User: The target is a DUF2442 domain-containing protein from Hyphomicrobiales.
Target sequence: MKRPLHILTAEAVIPGVLKVVWSDGYEGIVDIRGLMKAGPVFKPLQDADYFRSVKVDAFGHSIYWGEEYAEDVDFGCDRLREMAEDQAALLAKAS
Starting nanobody, numbered sequentially along the chain: DVQLQASGGGSVQAGGSLRLSCVASQNIFLFDYMGWYRQVPGSQRERVALIRGDYTYYAGSVEGRFTISRDNAKNSIYLQMNNLKPEDSAVYYCRANDILSYWGQGTQVTVSS

Folding the sequences together gives this model.
């Protein structure tokens, strides 16, 4: 049975914006600047150096910041992909 | 607010079985994944099992002995633990995730030789 979609890499492009590569070859931009203002749990991500320290779970199930299994902010692979695709679709309509 | 309630821990002899349950306060189909993690005092928490859609993952140390499962109608995940060993003794935590991680309280599993 084929292994499901998983994250290969994630890196900060600018503060609050990520470039993510998934196992199916899709490369997407995920803008979380709106979420970074949404509540106290996201506030540490407003520090550009901290944001840049984003990590991918060893098996590609999520991205996170800080220590593994101690973090509150932990974007799941499928949720992150949905965000990337939704945001790309919005940009295409605006053009 | 998401709440997770883990239960089913206890004491058993080596070779025994336990079944852990974790009930969520909301529909679990809304999460990207759920999983079971364990921790002994003084060590980092480790992933034991994870379920995402129809995909399941197990740590090598438990593969073949533990089975994670999900029941959407009961908003629950389970961990069937068979052929338990003393090294499986730990506090077991359930976790759910979409963009935030939510953790249950722990349930203690103690396996005596």
């Amino acid at each position: 049975m084929k292994r499901p979609l998983h994250i290969l890499t994630a890196e900060a492009v600018i503060p609050g914006v990520l470039k993510v590569v998934w196992s199916d070859g899709y490369e997407g931009i995920v803008d979380i600047r709106g979420l970074m203002k949404a509540g106290p749990v996201f506030k540490p991500l407003q520090d550009a150096d901290y944001f840049r320290s984003v990590k991918v779970d060893a098996f590609g199930h999520s991205i996170y910041w800080g220590e593994e299994y101690a973090e509150d902010v932990d974007f799941g692979c499928d949720r992150l992909r949905e965000m990337a695709e939704d945001q790309a679709a919005l940009l295409a309509k605006a053009s | 607010d998401v709440q997770l309630q883990a239960s089913g821990g206890g004491s058993v002899q080596a070779g025994g079985s336990l079944r852990l349950s974790c009930v969520a306060s909301q529909n679990i189909f809304l999460f990207d994944y759920m999983g079971w993690y364990r921790q002994v005092p003084g060590s980092q928490r480790e992933r034991v099992a994870l379920i995402r859609g129809d995909y399941t993952y197990y740590a090598g140390s438990v593969e073949g002995r533990f089975t994670i499962s999900r029941d959407n109608a009961k908003n629950s995940i389970y961990l069937q633990m068979n052929n338990l060993k003393p090294e499986d003794s730990a506090v077991y935590y359930c976790r759910a995730n979409d963009i935030l991680s939510y953790w249950g309280q722990g349930t203690q599993v103690t396996v005596s030789s």

Advisor: All structures and binding changes here are computational predictions, not experimental observations.

User: The first nanobody mutant has tyrosine in place of Asp32, methionine in place of Tyr57 and asparagine in place of Leu100. On the target, Asp32 hydrogen-bonds to the Cys77–Arg79 backbone, Tyr57 rests on Phe59, and Leu100 meets Val41, Phe42 and Val73. Keep it or drop it?

Advisor: Drop it; predicted binding suffers badly, and no reliable pose emerges. Polar asparagine may suit that greasy patch poorly, but no change is isolated. The starting design remains the template.

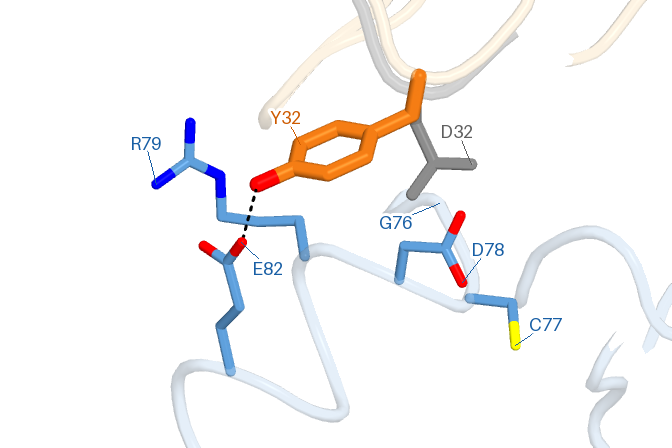
Tyrosine in place of Asp32 near target Gly76–Arg79, with the old side chain gray, the new one orange and target residues blue. These views use one predicted model apiece and draw its polar contacts as dashes; the text follows the consensus of the predictions, so the two can differ.

User: Next come threonine in place of Leu50, asparagine in place of Ile99 and arginine in place of Ser101. Leu50 touches target His61, Ile99 target Leu35, Phe75 and Arg79, and Ser101 target Asp72 and Asp74. Would skipping it mean missing a better binder?

Advisor: No, predicted binding declines. Thr50 hydrogen-bonds to target His61 and Arg101 forms a salt bridge with target Asp74, but Asn99 loses target Leu35 and Arg79. The lost packing may outweigh the polar gains.

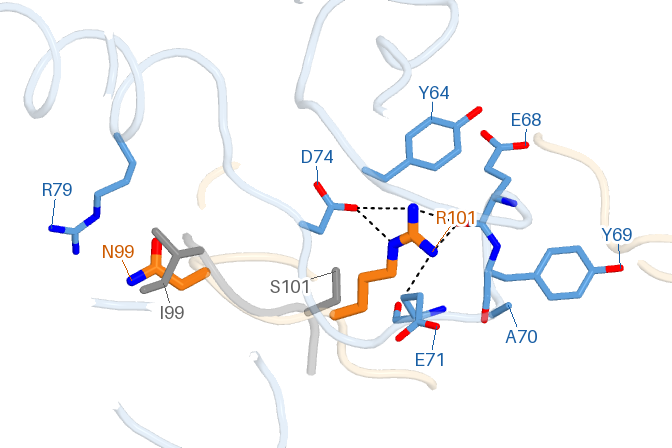
Arginine in place of Ser101 and asparagine in place of Ile99, with target Glu68, Asp74 and Arg79.

User: Take glutamate in place of Arg52, which pairs with target Asp78, and aspartate in place of Tyr57, which lies on target Phe59. Is that a stronger binder?

Advisor: No, it is predicted to be far weaker, with no dependable pose. Charge repulsion from target Asp78 and lost aromatic packing could both contribute.

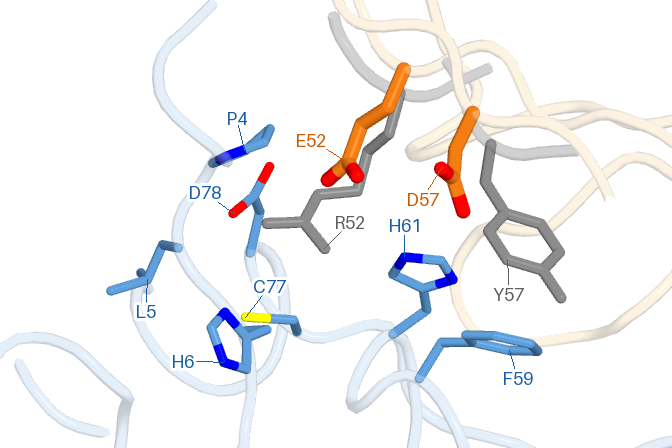
Glutamate in place of Arg52 and aspartate in place of Tyr57, with target Phe59 and Asp78.

User: Would you keep isoleucine in place of Tyr57, the neighbor of target Phe59?

Advisor: Either way; predicted binding hardly shifts, so the template stands. Ile57 touches target Phe59 and His61, suggesting that another hydrophobic side chain can serve here.

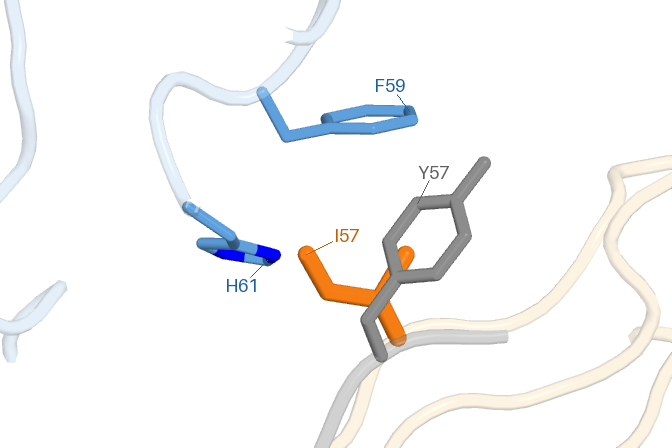
Isoleucine in place of Tyr57, beside target Phe59 and His61.

User: I'm tempted to skip tryptophan in place of Tyr55, which sits against target Pro4 and His61. Would I miss a better binder?

Advisor: Yes, keep it; it is predicted to bind better and becomes the template. Trp55 holds those contacts and adds target Phe59, probably because its larger ring covers more of this surface.

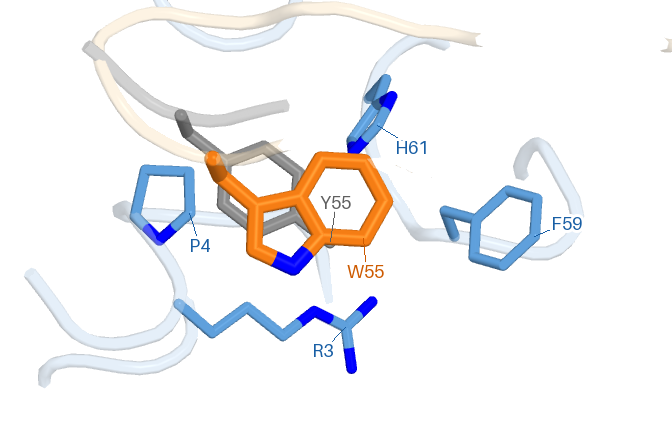
Tryptophan in place of Tyr55, among target Arg3, Pro4, Phe59 and His61.

User: Asp32 bonds to the target's Cys77–Arg79 backbone but lies near the like charge of target Asp78. Is phenylalanine in place of Asp32 stronger?

Advisor: No, it is weaker in the predictions. Phe32 touches only target Asp78, and removing the repulsion apparently fails to repay the lost hydrogen bonds.

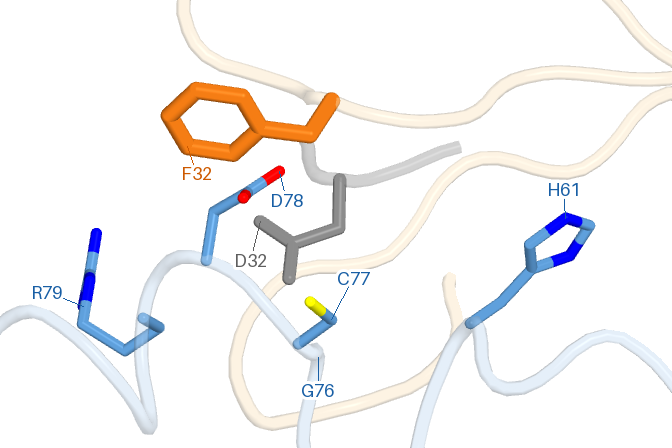
Phenylalanine in place of Asp32, near target His61 and Gly76–Arg79.

User: Ile99 now nestles against target Phe42, Phe75 and Arg79. Keep or drop asparagine in place of Ile99 on its own?

Advisor: Drop it; predicted binding falls sharply. Asn99 retains a backbone bond to target Asp74 and contact with target Phe75, but loses the rest. This aromatic patch seems to need a nonpolar partner.

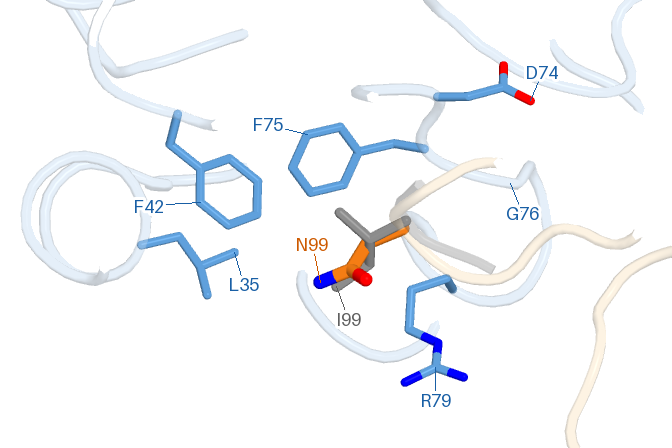
Asparagine in place of Ile99, with target Phe42, Phe75 and Arg79.

User: Arg52 touches target Pro4, His61 and Cys77, and bonds to target Asp78 and the Leu5 backbone. Would passing over valine in place of Arg52 cost me a better binder?

Advisor: No, drop it; computed binding declines. Val52 reaches only target Pro4 and His61, so the lost salt bridge, hydrogen bond and packing probably go uncompensated.

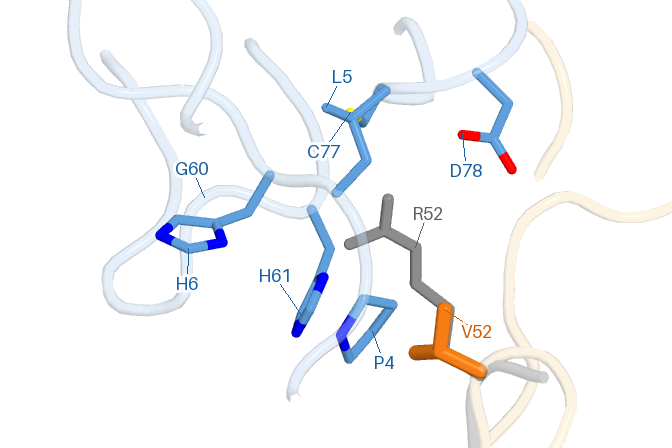
Valine in place of Arg52, with target Pro4, His61, Cys77 and Asp78.

User: Now combine arginine in place of Leu30, phenylalanine in place of Asp32 and valine in place of Arg52. Leu30 has no steady contact, while the other two both engage target Cys77 and Asp78. Is this mutant stronger?

Advisor: Yes, it is predicted to be stronger and becomes the template, although Phe32 and Val52 each hurt alone. Arg30's backbone hydrogen-bonds to target Arg79, Val52 touches target Pro4 and His61, and Phe32 now lies against target His61, Cys77 and Asp78. Shortening residue 52 may make room for the ring, though this mutant cannot apportion the credit.

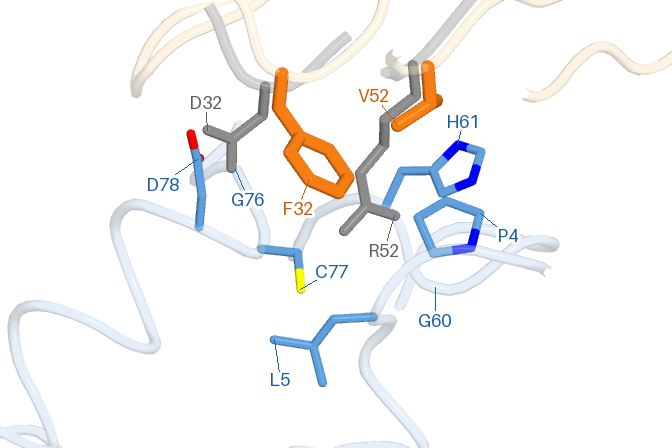
Phenylalanine in place of Asp32 and valine in place of Arg52, around target His61, Cys77 and Asp78.

User: Consider leucine in place of Phe32, lysine in place of Ile99 and phenylalanine in place of Leu100. The old residues cover target His61 and Cys77, Phe75 and Arg79, and Val41 and Phe42, respectively. Keep or drop?

Advisor: Drop it; predicted binding is far poorer, and the pose is uncertain. Lysine would bring positive charge near target Arg79, one possible cause among several.

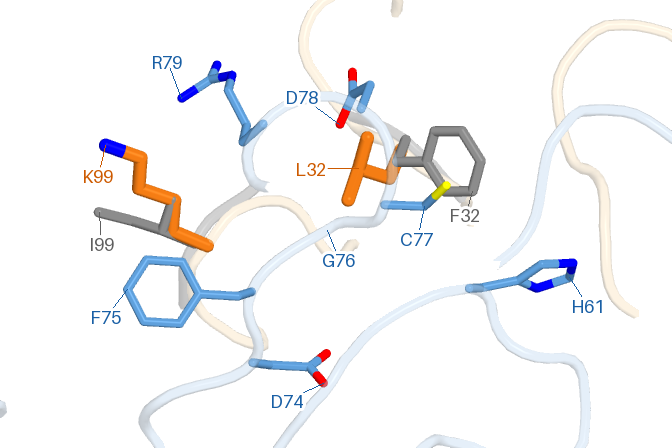
Lysine in place of Ile99 and leucine in place of Phe32, overlaid on the template's pose near target His61 and Asp74–Arg79.

User: What about alanine in place of Phe32, methionine in place of Asn97 and leucine in place of Ile99? Phe32 covers target His61 and Cys77, while Asn97 and Ile99 bond to the target's Asp74 backbone. Would dropping it forfeit a better binder?

Advisor: No, predicted binding drops steeply, with no trustworthy pose. Alanine removes a ring and methionine a polar amide; either could matter, as could leucine's different shape.

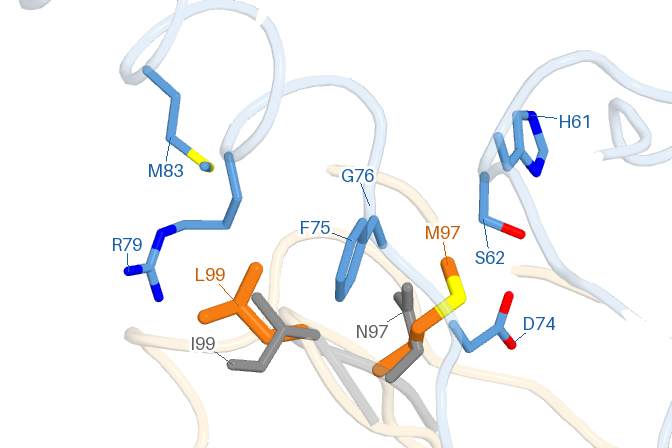
Leucine in place of Ile99 and methionine in place of Asn97, near target Asp74, Phe75 and Arg79.

User: Another mutant has asparagine in place of Tyr33, histidine in place of Tyr57 and aspartate in place of Ile99. These positions contact target His61 and Asp74, Phe59, and Phe75 and Arg79, respectively. Is it stronger?

Advisor: No, it is expected to be much weaker and finds no convincing pose. All the changes shrink hydrophobic surface, and Asp99 would put a charge against target Phe75.

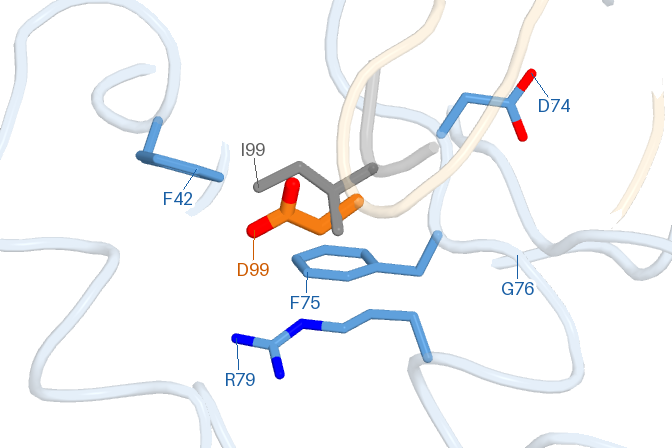
Aspartate in place of Ile99, with target Phe42, Phe75 and Arg79.

User: Would you keep aspartate in place of Phe32, tyrosine in place of Trp55 and isoleucine in place of Leu100? Phe32 meets target His61, Cys77 and Asp78; Trp55 target Arg3, Pro4, Phe59 and His61; Leu100 target Val41, Phe42 and Val73.

Advisor: Drop it; modelled binding suffers greatly. Asp32 gains a salt bridge with target Arg79 but leaves His61 and Cys77, Tyr55 keeps only target Pro4, and Ile100 loses target Val73. Thinner packing throughout is the likely cost.

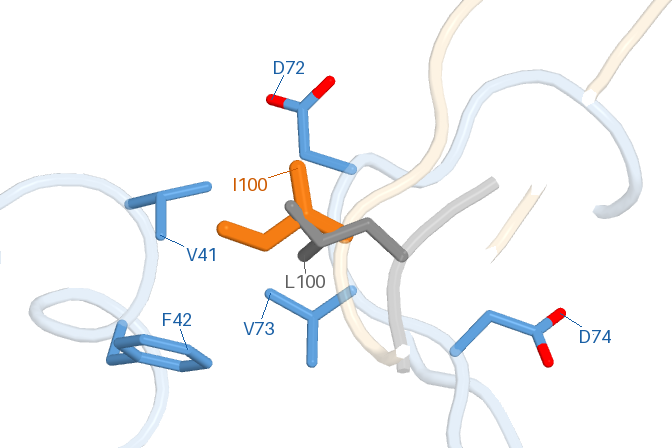
Isoleucine in place of Leu100, beside target Val41, Phe42 and Val73.

User: Arg30 bonds to target Arg79 only through its backbone. If I skip leucine in place of Arg30, do I miss a better binder?

Advisor: No, predicted binding declines. Leu30 makes no steady contact, so Arg30 does contribute. It may influence the loop's shape, but the contacts don't explain why the side chain matters.

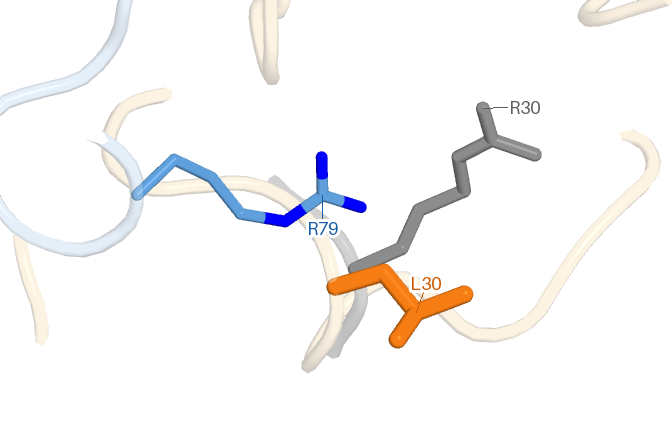
Leucine in place of Arg30, near target Arg79.

User: Try isoleucine in place of Asp54, isoleucine in place of Tyr57 and arginine in place of Ser101. The originals touch target Met1, Phe59, and Asp72 and Asp74, respectively. Is that stronger?

Advisor: No, it is far weaker by prediction, without a credible pose. Ile57 was tolerated on an earlier template, which casts suspicion on the other changes without settling the cause.

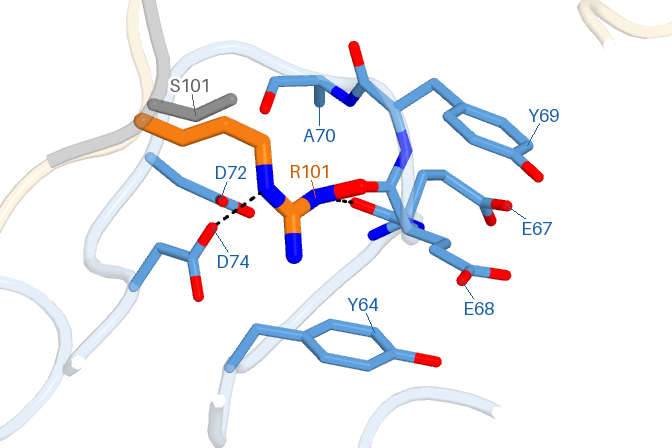
Arginine in place of Ser101, near target Glu68, Asp72 and Asp74.

User: Keep or drop tryptophan in place of Tyr57 with glycine in place of Ser101? Tyr57 rests on target Phe59; Ser101 touches target Asp74 and bonds backbone-to-backbone with target Asp72.

Advisor: Keep it; predicted binding improves, making this the template. Trp57 stays on target Phe59 and Gly101 preserves the backbone bond. Ile99 regains target Phe42 and a backbone bond to Phe75, while Leu100 adds target Asp72. Glycine may let CDR3 settle closer, or the larger ring may help; they aren't tested apart.

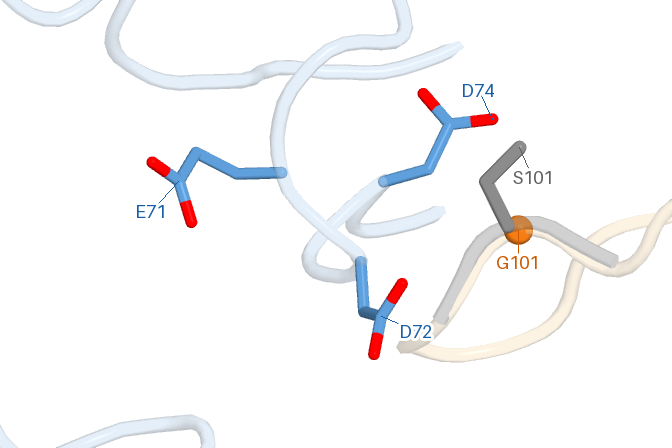
Glycine in place of Ser101, with target Glu71, Asp72 and Asp74.

User: I'm tempted to skip leucine in place of Phe32, tyrosine in place of Asn97 and asparagine in place of Leu100. The old residues meet target His61 and Cys77, Asp74, and Val41 and Phe42, respectively. Would I miss a better binder?

Advisor: No, predicted binding is far worse, and no pose is dependable. Crowding by Tyr97, polarity at Asn100 or the missing ring at 32 could be responsible.

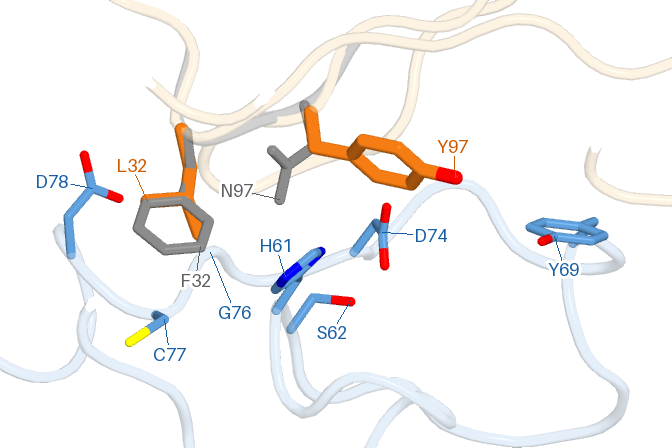
Leucine in place of Phe32 and tyrosine in place of Asn97, overlaid on the template's pose near target His61, Asp74 and Cys77.

User: Trp55 lies against target Arg3, Pro4 and His61. Is tyrosine in place of Trp55, alone, stronger?

Advisor: No, it is predicted to be far weaker, with no reliable pose. The starting design docks with tyrosine here, so the remodelled interface seems to depend more on the larger ring.

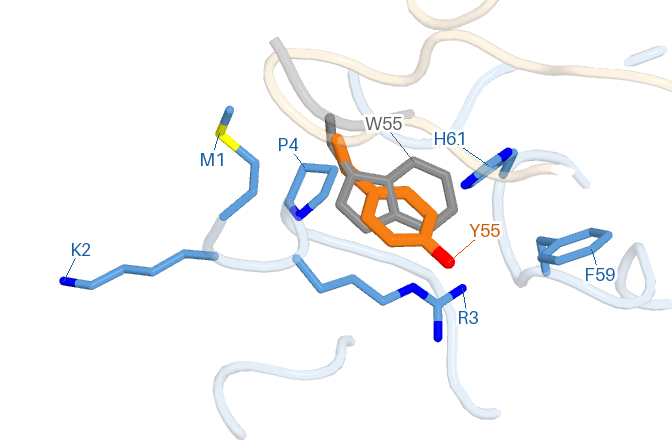
Tyrosine in place of Trp55, overlaid on the template's pose near target Arg3, Pro4 and His61.

User: Which design is best overall?

Advisor: The template carrying Arg30, Phe32, Val52, Trp55, Trp57 and Gly101. It has a confidently modelled interface and is predicted to bind far better than the start.
Final sequence: DVQLQASGGGSVQAGGSLRLSCVASQNIFRFFYMGWYRQVPGSQRERVALIVGDWTWYAGSVEGRFTISRDNAKNSIYLQMNNLKPEDSAVYYCRANDILGYWGQGTQVTVSS

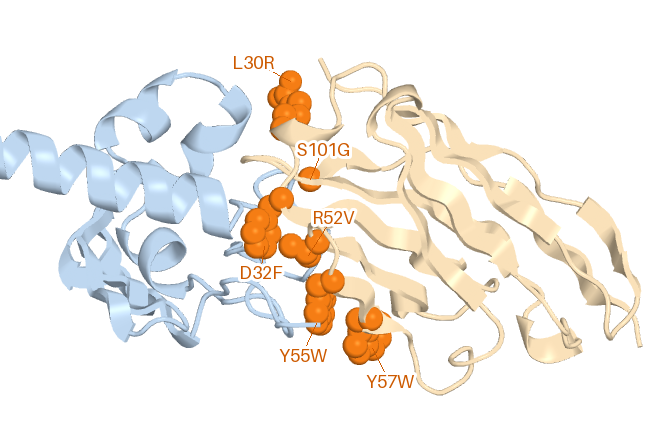
The final complex, with the target pale blue, the nanobody pale orange and side chains that differ from the start as orange spheres.

User: What does this target want from a binder?

Advisor: The predictions favor hydrophobic cover around target Pro4, Phe59 and His61: tryptophan at nanobody position 55 and a sizeable hydrophobic residue at 57. Phe32 suits target His61 and Cys77 when accompanied by Val52 and Arg30.

In CDR3, they favor Ile99 and Leu100 against target Val41, Phe42, Val73 and Phe75, with backbone hydrogen bonds along target Asp72–Gly76, which Gly101 preserves. The nanobody's Tyr33, Arg95 and Asn97 give target Asp74 polar partners, though none is tested alone.

They argue against polar residues at 99, tyrosine at 55, and introducing Phe32 or Val52 singly. On evidence from combined changes only, they also discourage asparagine at 100, bulk at 97 and trading packing for a new salt bridge.